# Nanobody Mutations Against an Enterococcus Beta-Lactamase-Type Domain

The target is a beta-lactamase class A catalytic domain-containing protein from Enterococcus.

Target sequence, numbered sequentially: MIVEEDLVNVWQGLIETYAEQLAMGILIQDGQDILFSYQAEKLFPAASTIKLGIALYIAEHEVDTSKTVTLKTRVAGAGVLHLLTEKSTWQIAELIQLMLSVSDNTAANALIDYYGMATMQSWLHHRYPSANVQRYFMDFHSDKQNTLSAHDATRMIADIFKPKTGSNQHVYDLMKDSLANQQFREGIFASVTEKDIPQLQLYNKNGTLDGIYHDVGRIVYQERNYNFAIFTEQNTNSQPMIGQQFLQQFGAAFFVKILS

Starting nanobody (the binder), also numbered sequentially: QVQLVESGGGLVQAGGSLRLSCAASGSTSGIYLMGWYRQAPGKQRDFLAVILSNGIAFYADSVKGRFTISRDNAKNTAYLQMNSLKVEDTAVYYCAAEIWSPDYPKYWGQGTQVTVSS

In silico complex, binder last:
Amino acid sequence: MIVEEDLVNVWQGLIETYAEQLAMGILIQDGQDILFSYQAEKLFPAASTIKLGIALYIAEHEVDTSKTVTLKTRVAGAGVLHLLTEKSTWQIAELIQLMLSVSDNTAANALIDYYGMATMQSWLHHRYPSANVQRYFMDFHSDKQNTLSAHDATRMIADIFKPKTGSNQHVYDLMKDSLANQQFREGIFASVTEKDIPQLQLYNKNGTLDGIYHDVGRIVYQERNYNFAIFTEQNTNSQPMIGQQFLQQFGAAFFVKILS
Amino acid sequence: QVQLVESGGGLVQAGGSLRLSCAASGSTSGIYLMGWYRQAPGKQRDFLAVILSNGIAFYADSVKGRFTISRDNAKNTAYLQMNSLKVEDTAVYYCAAEIWSPDYPKYWGQGTQVTVSS
Repeated sequence: MIVEEDLVNVWQGLIETYAEQLAMGILIQDGQDILFSYQAEKLFPAASTIKLGIALYIAEHEVDTSKTVTLKTRVAGAGVLHLLTEKSTWQIAELIQLMLSVSDNTAANALIDYYGMATMQSWLHHRYPSANVQRYFMDFHSDKQNTLSAHDATRMIADIFKPKTGSNQHVYDLMKDSLANQQFREGIFASVTEKDIPQLQLYNKNGTLDGIYHDVGRIVYQERNYNFAIFTEQNTNSQPMIGQQFLQQFGAAFFVKILS
Repeated sequence: QVQLVESGGGLVQAGGSLRLSCAASGSTSGIYLMGWYRQAPGKQRDFLAVILSNGIAFYADSVKGRFTISRDNAKNTAYLQMNSLKVEDTAVYYCAAEIWSPDYPKYWGQGTQVTVSS
């Protein structure tokens, strides 16, 4: 009680400190309970956080991830497939892993193209009303945006970690493993490492664009679990990296409570 | 903002081994992958290997089994262990790094010559 109230006061103070520089959307769950909420329904440019939704679509519609996709295009930004030009054919499982662990934009675009953007968008928007997948990654000429809210991002995490039975279980296990092997840990998780803390397990998918810094994930410590989504968008006059600084301070306070 | 310096190149007989190093300096905390490429005279630059910060590596088929990429995050250094070298491996070897930031900028070293003699 007292430690939890102190954490919420720290977070509220942090929001007030950054309020003139950042738009923020936040949802934190302790198990199934809302621990903290701030503009959780606010819509943001999703950046790479929408890749959670892409993976969820596949997990719900695909039972054989050994099937292969031939890459038609390669795009810059995060990932490794733009480097691996000699191999054009990849398993769906490999593309999911790369999309989630290193935010591979070529992998994400190949999966969108293989399943069909309109089909994926219709399912995502129905299941998660704030979610839109309306453009390919690295397509900065499009008038359309991929969008997500903290509320729906947190629901995506909860759905990924919900116990599963049936033929698609291995796809959900792959998604969890991919989020555990996340290469981009400089946001909420910047102050901790699983290596030094027994029984700590960390899962995340970040999202980064110019002036946009999001982090979405799950923290498991001993028998407690937390789902989180923190979305930030800075105004054009803000200092560089201000959203990342917010994520790092928010996370540092969070882990003081979790590890106490 | 990242500078890459390759070392360890030189002359080696076919069947031999070399270990290349690539030291990164500058704003290195955001490097999420490091990789090795090579360019033989009159050829395009070829991808060889890439390694992620957690140690997961990917290889071109042409070098799989003979070359091993590794990385020491504390030293911001990537290594390429090259075994069973062939005359066809003669090239300038380049290190590359990609930075976690909105543009994912790429940085290249100046290259180190590897010459394999029969």

Structures and outcomes alike are computed, not measured: each change in binding reflects how a structure prediction model rated the modelled interface, and whether any of these designs really binds is unknown.

## Trial 1: leucine in place of Phe58, serine in place of Pro102

In the event of leucine in place of Phe58 and serine in place of Pro102, predicted affinity for the target would probably decrease, and by a large margin. The starting design stayed the reference. In it, the binder's Phe58, in CDR2, lay against the target's Val80, Leu84 and Leu98, while Pro102, in CDR3, touched Thr208, Leu209 and Asp210. The candidate's modelled pose was too uncertain to read new contacts. Lost hydrophobic bulk may have contributed, but the two mutations cannot be separated.

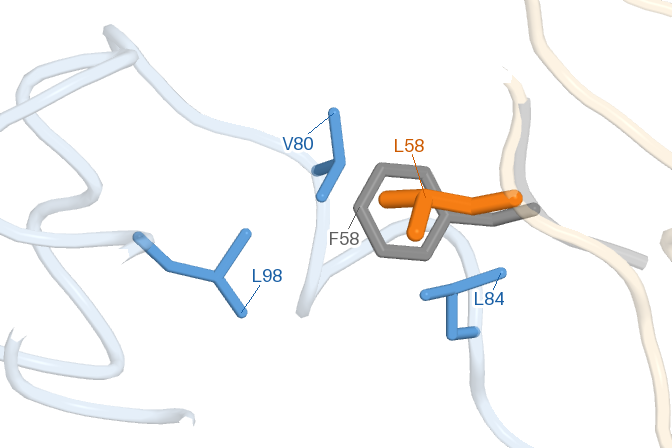
Close-up of leucine (orange) in place of the binder's Phe58 (gray), with the target's Val80, Leu84 and Leu98 in blue. In every panel, a dashed line is a polar contact in that particular model; a bond that most other predictions lack is treated as absent in the text.

## Trial 2: histidine in place of Asn54, alanine in place of Phe58

Introducing histidine in place of Asn54 and alanine in place of Phe58 was predicted to lower binding to the target greatly, so the reference did not change. Both positions are in CDR2. In the reference, Asn54 hydrogen-bonded to the target's Gln183, and Phe58 filled the same hydrophobic patch as before. Again the model gave no trustworthy placement. Alanine offers far less surface than phenylalanine, a possible reason for the drop, though histidine's share is unknown.

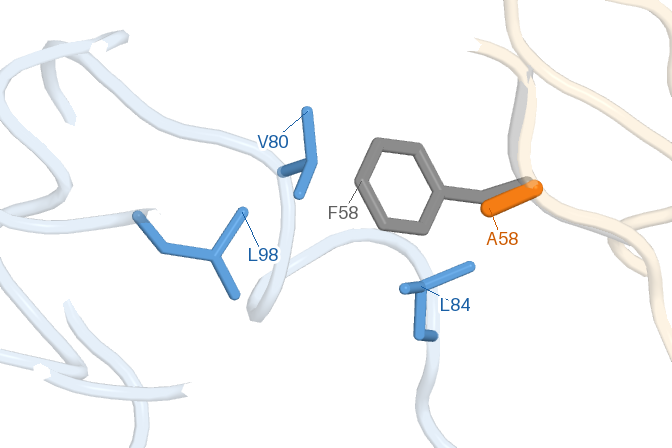
Close-up of alanine in place of the binder's Phe58, laid onto the earlier design's pose, with the target's Val80, Leu84 and Leu98.

## Trial 3: methionine in place of Ile56, glutamine in place of Trp100

The pair of methionine in place of Ile56 and glutamine in place of Trp100 in the binder was expected to raise affinity for the target. This candidate became the new reference. Ile56, in CDR2, had made no steady contact; Met56 reached the target's Gln97. In CDR3, Trp100 had touched Phe184, Tyr213 and Gln244, whereas Gln100 kept only Phe184. Leu52 also gained contact with Val80. The new methionine contact may have helped, but the gain belongs to the pair.

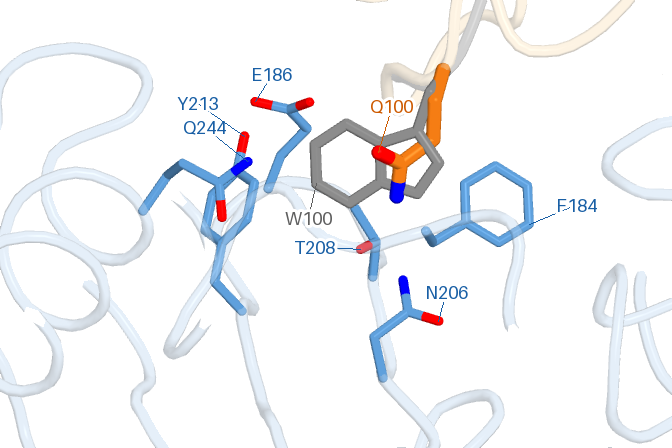
Close-up of glutamine in place of the binder's Trp100, with the target's Phe184, Glu186, Asn206, Thr208, Tyr213 and Gln244.

## Trial 4: isoleucine in place of Pro102, histidine in place of Tyr104

Carrying isoleucine in place of Pro102 and histidine in place of Tyr104, the modelled complex with the target appeared less stable than the reference, which was therefore kept. Both mutations are in CDR3. Ile102 held on to the target's Thr208 and Leu209 but lost Asp210. His104 kept Tyr104's contacts with Gly77 and Ala78 and added Phe184. Elsewhere, the binder's Leu52 lost Val80. These small exchanges do not clearly explain the decline, nor do they show which mutation caused it.

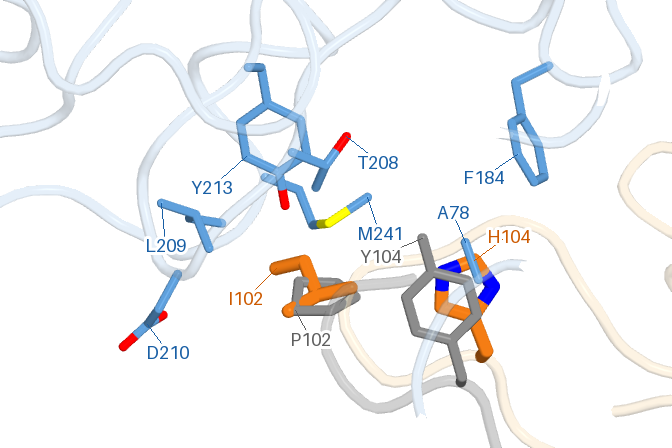
Close-up of isoleucine in place of the binder's Pro102 and histidine in place of Tyr104, with the target's Ala78, Phe184, Thr208, Leu209, Asp210, Tyr213 and Met241.

## Trial 5: phenylalanine in place of Leu52

Status of phenylalanine in place of Leu52: predicted affinity improved over the reference, and the candidate replaced it. This CDR2 side chain already met the target's Val80 and Val102; Phe52 kept both and added Gln183. The binder also shifted on the target. Ser53 lost hydrogen bonds to Gln183, while Met56 gained contact with Asn181. As this was a single mutation, the gain can be credited to it, and the larger side chain's wider contact is a plausible reason.

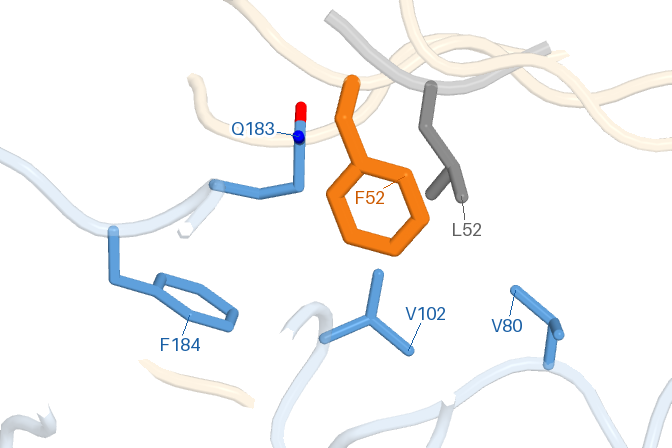
Close-up of phenylalanine in place of the binder's Leu52, with the target's Val80, Val102, Gln183 and Phe184.

## Trial 6: asparagine in place of Phe58, tyrosine in place of Ser101

Asparagine in place of Phe58 together with tyrosine in place of Ser101 left the binder a much weaker one by prediction, and the reference stood. Phe58 had been resting on the target's Val80, Leu84 and Leu98; Ser101, in CDR3, had only a marginal contact with Thr208. No dependable pose emerged for the candidate. Asparagine is smaller and polar, which plausibly suits a hydrophobic patch poorly, but tyrosine's effect was not isolated.

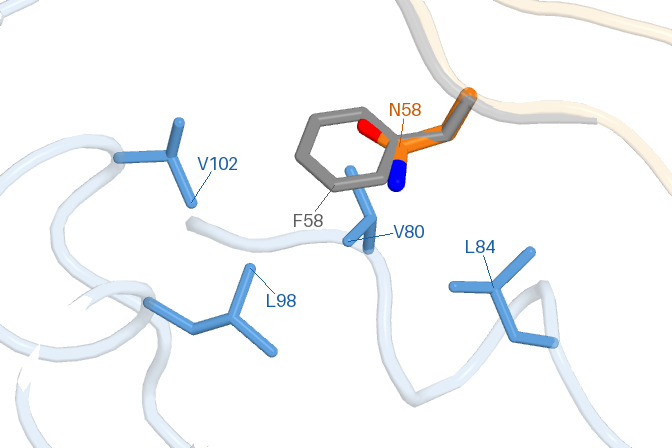
Close-up of asparagine in place of the binder's Phe58, laid onto the earlier design's pose, with the target's Val80, Leu84, Leu98 and Val102.

## Trial 7: tryptophan in place of Phe52

In the event of tryptophan in place of Phe52, predicted affinity for the target would probably decrease sharply. The reference kept its phenylalanine, which touched the target's Val80, Val102 and Gln183. The candidate's pose was too uncertain to show what tryptophan did there. Its extra bulk may not have fitted, but no contacts were available to test that idea.

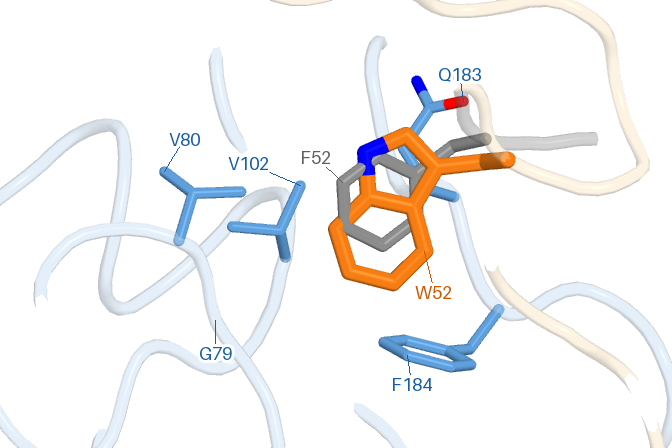
Close-up of tryptophan in place of the binder's Phe52, with the target's Gly79, Val80, Val102, Gln183 and Phe184.

## Trial 8: valine in place of Phe58

Introducing valine in place of Phe58 was predicted to lower binding to the target by a large margin, and it was not carried forward. This time position 58 was changed alone. Val58 still touched the target's Leu84 but lost Val80 and Leu98, and the pose moved. The binder's Met56, Asp61 and Pro102 each lost a contact as well, while Gln100 and Tyr104 gained one. Valine is hydrophobic too, so its smaller size is the likelier problem.

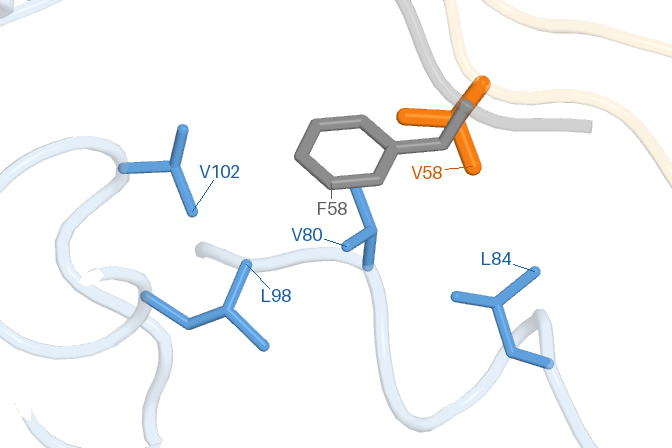
Close-up of valine in place of the binder's Phe58, with the target's Val80, Leu84, Leu98 and Val102.

## Trial 9: arginine in place of Tyr32, arginine in place of Ser53

The pair of arginine in place of Tyr32 and arginine in place of Ser53 in the binder was expected to raise affinity for the target, and the candidate became the reference. Tyr32, in CDR1, had lain against the target's Phe184. Arg32 kept that contact and added a salt bridge with Glu186 and a hydrogen bond to Thr208. In CDR2, Ser53 had hydrogen-bonded to Gln183's backbone; Arg53 only grazed that residue. Charge pairing at position 32 offers a reasonable explanation, though the mutations were tested together.

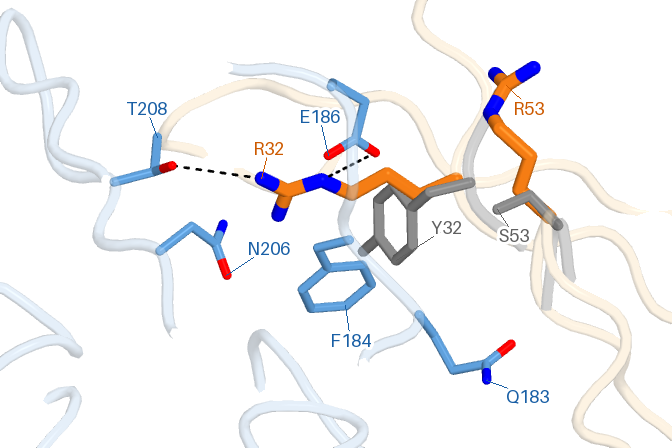
Close-up of arginine in place of the binder's Tyr32 and of Ser53, with the target's Gln183, Phe184, Glu186, Asn206 and Thr208.

## Trial 10: threonine in place of Val50, lysine in place of Arg53

Carrying threonine in place of Val50 and lysine in place of Arg53, the modelled complex with the target appeared about as stable as the reference, which was retained. Both positions are in CDR2. Val50 had rested on the target's Leu83; Thr50 made only faint contact with Val80 and Leu83. Lys53 lost Arg53's already slight contact with Gln183. Since little contact was at stake at position 53, a small effect there would be unsurprising.

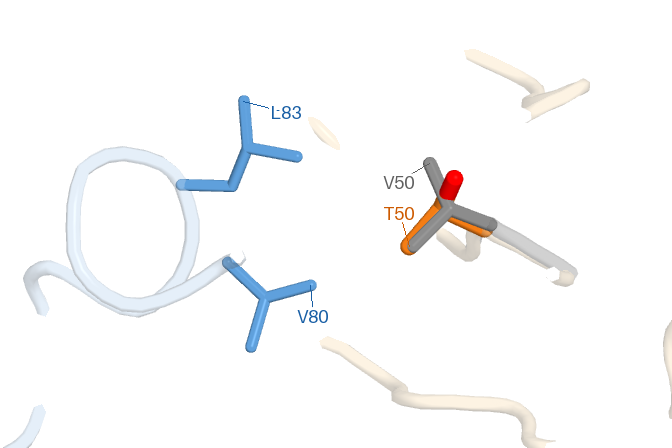
Close-up of threonine in place of the binder's Val50, with the target's Val80 and Leu83.

## Trial 11: arginine in place of Tyr59, histidine in place of Tyr104

Status of arginine in place of Tyr59 with histidine in place of Tyr104: predicted affinity was roughly retained from the reference, and neither mutation was adopted. Arg59, in CDR2, touched the target's Leu84 as lightly as Tyr59 had. In CDR3, His104 kept contact with Gly77 but lost Ala78. The binder's Ser62 gained a backbone hydrogen bond to Glu86. The modest changes in contact are consistent with the flat outcome.

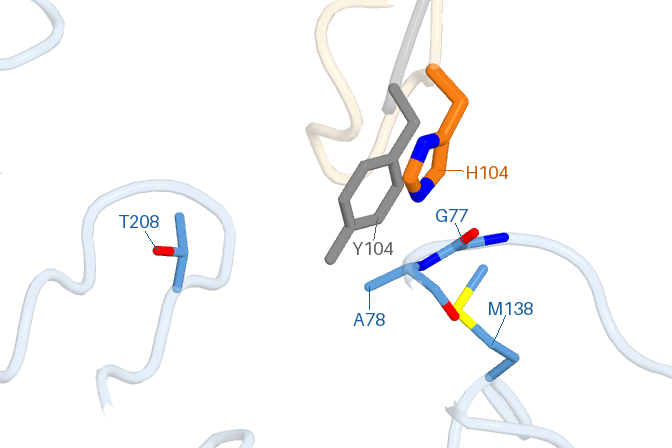
Close-up of histidine in place of the binder's Tyr104, with the target's Gly77, Ala78, Met138 and Thr208.

## Trial 12: tyrosine in place of Arg32, tryptophan in place of Phe52

Tyrosine in place of Arg32 together with tryptophan in place of Phe52 left the binder a much weaker one by prediction, so the reference remained. Tyr32 still touched the target's Phe184 but lost the salt bridge with Glu186 and the hydrogen bond to Thr208. Trp52 kept Val80, Val102 and Gln183 but not Phe184. The pose shifted, and Asn54 lost hydrogen bonds to Gln182 and Gln183. Losing the charge pair may have hurt, but tryptophan alone had also fared badly in trial 7.

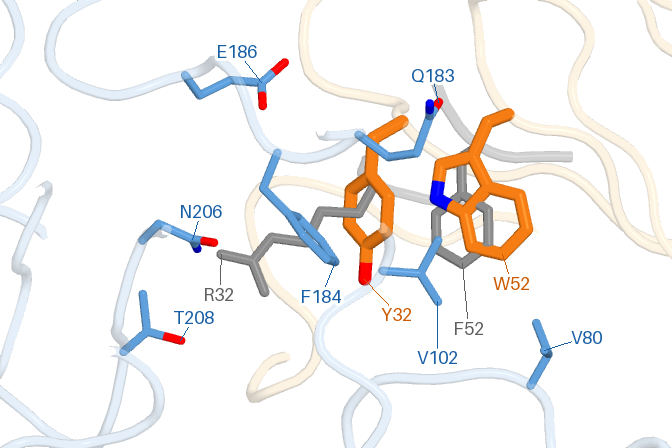
Close-up of tryptophan in place of the binder's Phe52 and tyrosine in place of Arg32, with the target's Val80, Val102, Gln183, Phe184, Glu186, Asn206 and Thr208.

## Trial 13: methionine in place of Phe52

In the event of methionine in place of Phe52, predicted affinity for the target would probably decrease, again by a large margin. The reference was unchanged. Met52 preserved contact with the target's Val80, Val102 and Gln183 but lost Phe184. Nearby, Asn54 and Gly55 lost backbone hydrogen bonds to Gln183, although Arg32 and Asn54 formed new ones with the backbones of Gly79 and Asn181. Methionine has no aromatic ring to place against Phe184, which may be part of the reason.

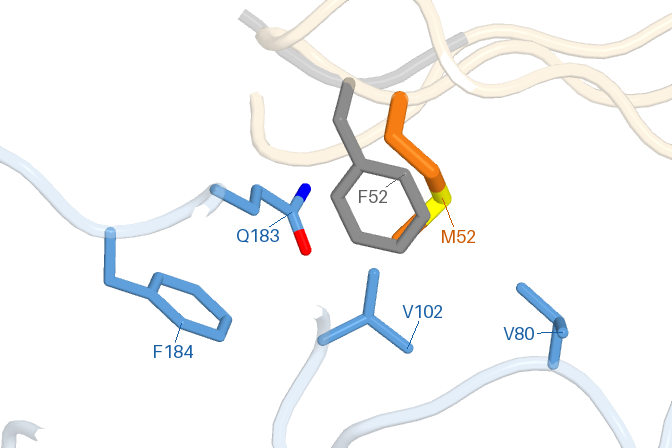
Close-up of methionine in place of the binder's Phe52, with the target's Val80, Val102, Gln183 and Phe184.

## Trial 14: arginine in place of Asn54, glycine in place of Tyr104

Introducing arginine in place of Asn54 and glycine in place of Tyr104 was predicted to raise binding to the target, and the candidate became the reference. Arg54 formed a salt bridge with the target's Glu194 and hydrogen-bonded to the backbones of Ala180 and Gln182. It also sat near Arg185, a like charge. Gly104 gave up Tyr104's contacts with Gly77 and Ala78. The attraction to Glu194 may outweigh these costs, but the pair was not separated.

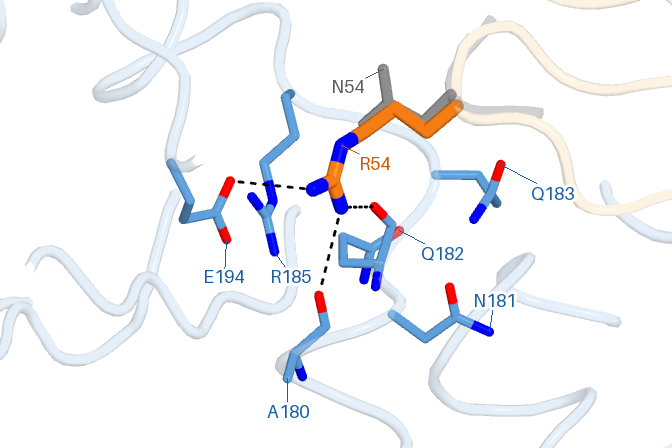
Close-up of arginine in place of the binder's Asn54, with the target's Ala180, Asn181, Gln182, Gln183, Arg185 and Glu194.

## Trial 15: alanine in place of Arg53, asparagine in place of Pro102

The pair of alanine in place of Arg53 and asparagine in place of Pro102 in the binder was expected to leave affinity for the target about intact, and the reference was kept. Ala53 touched the target's Gln183 as slightly as Arg53 had. Asn102 lost Pro102's contacts with Thr208 and Leu209 but hydrogen-bonded to Ala78's backbone. That new polar contact may have offset the lost ones.

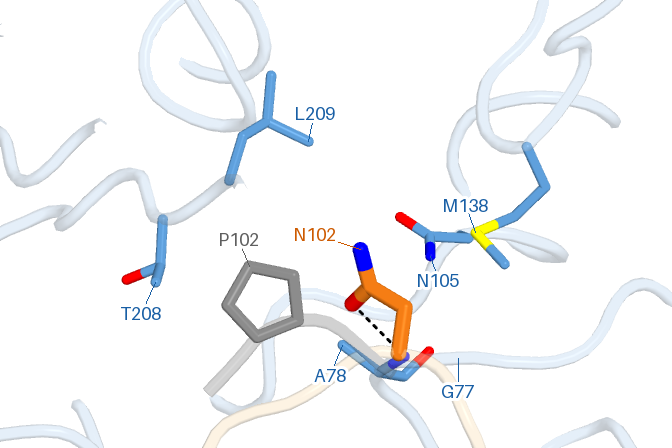
Close-up of asparagine in place of the binder's Pro102, with the old binder laid onto the new pose and the target's Gly77, Ala78, Asn105, Met138, Thr208 and Leu209.

## The best design and what this target wants

The overall best was the candidate from trial 14, with a predicted affinity far above the starting design's. It carried Arg32, Phe52, Arg53, Arg54, Met56, Gln100 and Gly104.

Final binder sequence: QVQLVESGGGLVQAGGSLRLSCAASGSTSGIRLMGWYRQAPGKQRDFLAVIFRRGMAFYADSVKGRFTISRDNAKNTAYLQMNSLKVEDTAVYYCAAEIQSPDGPKYWGQGTQVTVSS

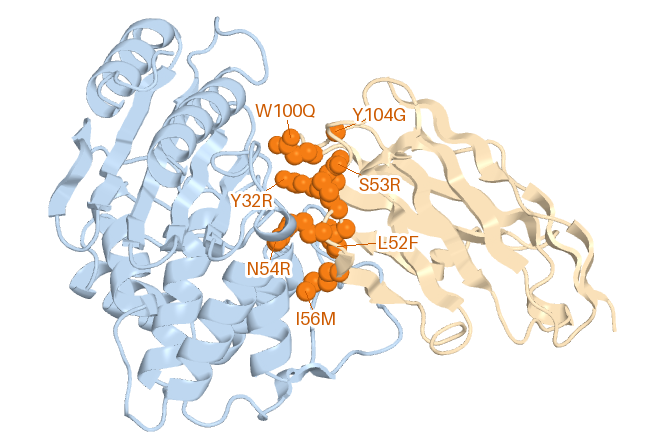
The whole final complex, with the target in pale blue, the binder in pale orange and the side chains that differ from the start as orange spheres.

The predictions favor keeping phenylalanine at binder position 58, against the target's Val80, Leu84 and Leu98. Valine alone was much worse, and leucine, alanine and asparagine all appeared in pairs that failed badly. Position 52 also favors phenylalanine: it improved on leucine, while tryptophan and methionine each caused a large predicted loss. Neither hydrophobicity nor an aromatic ring was sufficient there; size and shape seem to matter too.

Around this hydrophobic core, the predictions favor positive charge facing the target's acidic residues: arginine at 32 near Glu186 and arginine at 54 near Glu194. Both arrived in pairs, so their individual worth is unproven. Methionine at 56 with glutamine at 100 was likewise favorable only as a pair.

Other positions look more forgiving. Lysine or alanine at 53, threonine at 50 and arginine at 59 appeared in pairs with little predicted effect. Position 104 tolerated histidine in one pair but not in another, and glycine was part of the best design. Position 102 remains unclear: serine and isoleucine appeared in losing pairs, asparagine in a neutral one. The safest course is to avoid shrinking Phe58 or replacing Phe52, and to test the paired mutations one at a time.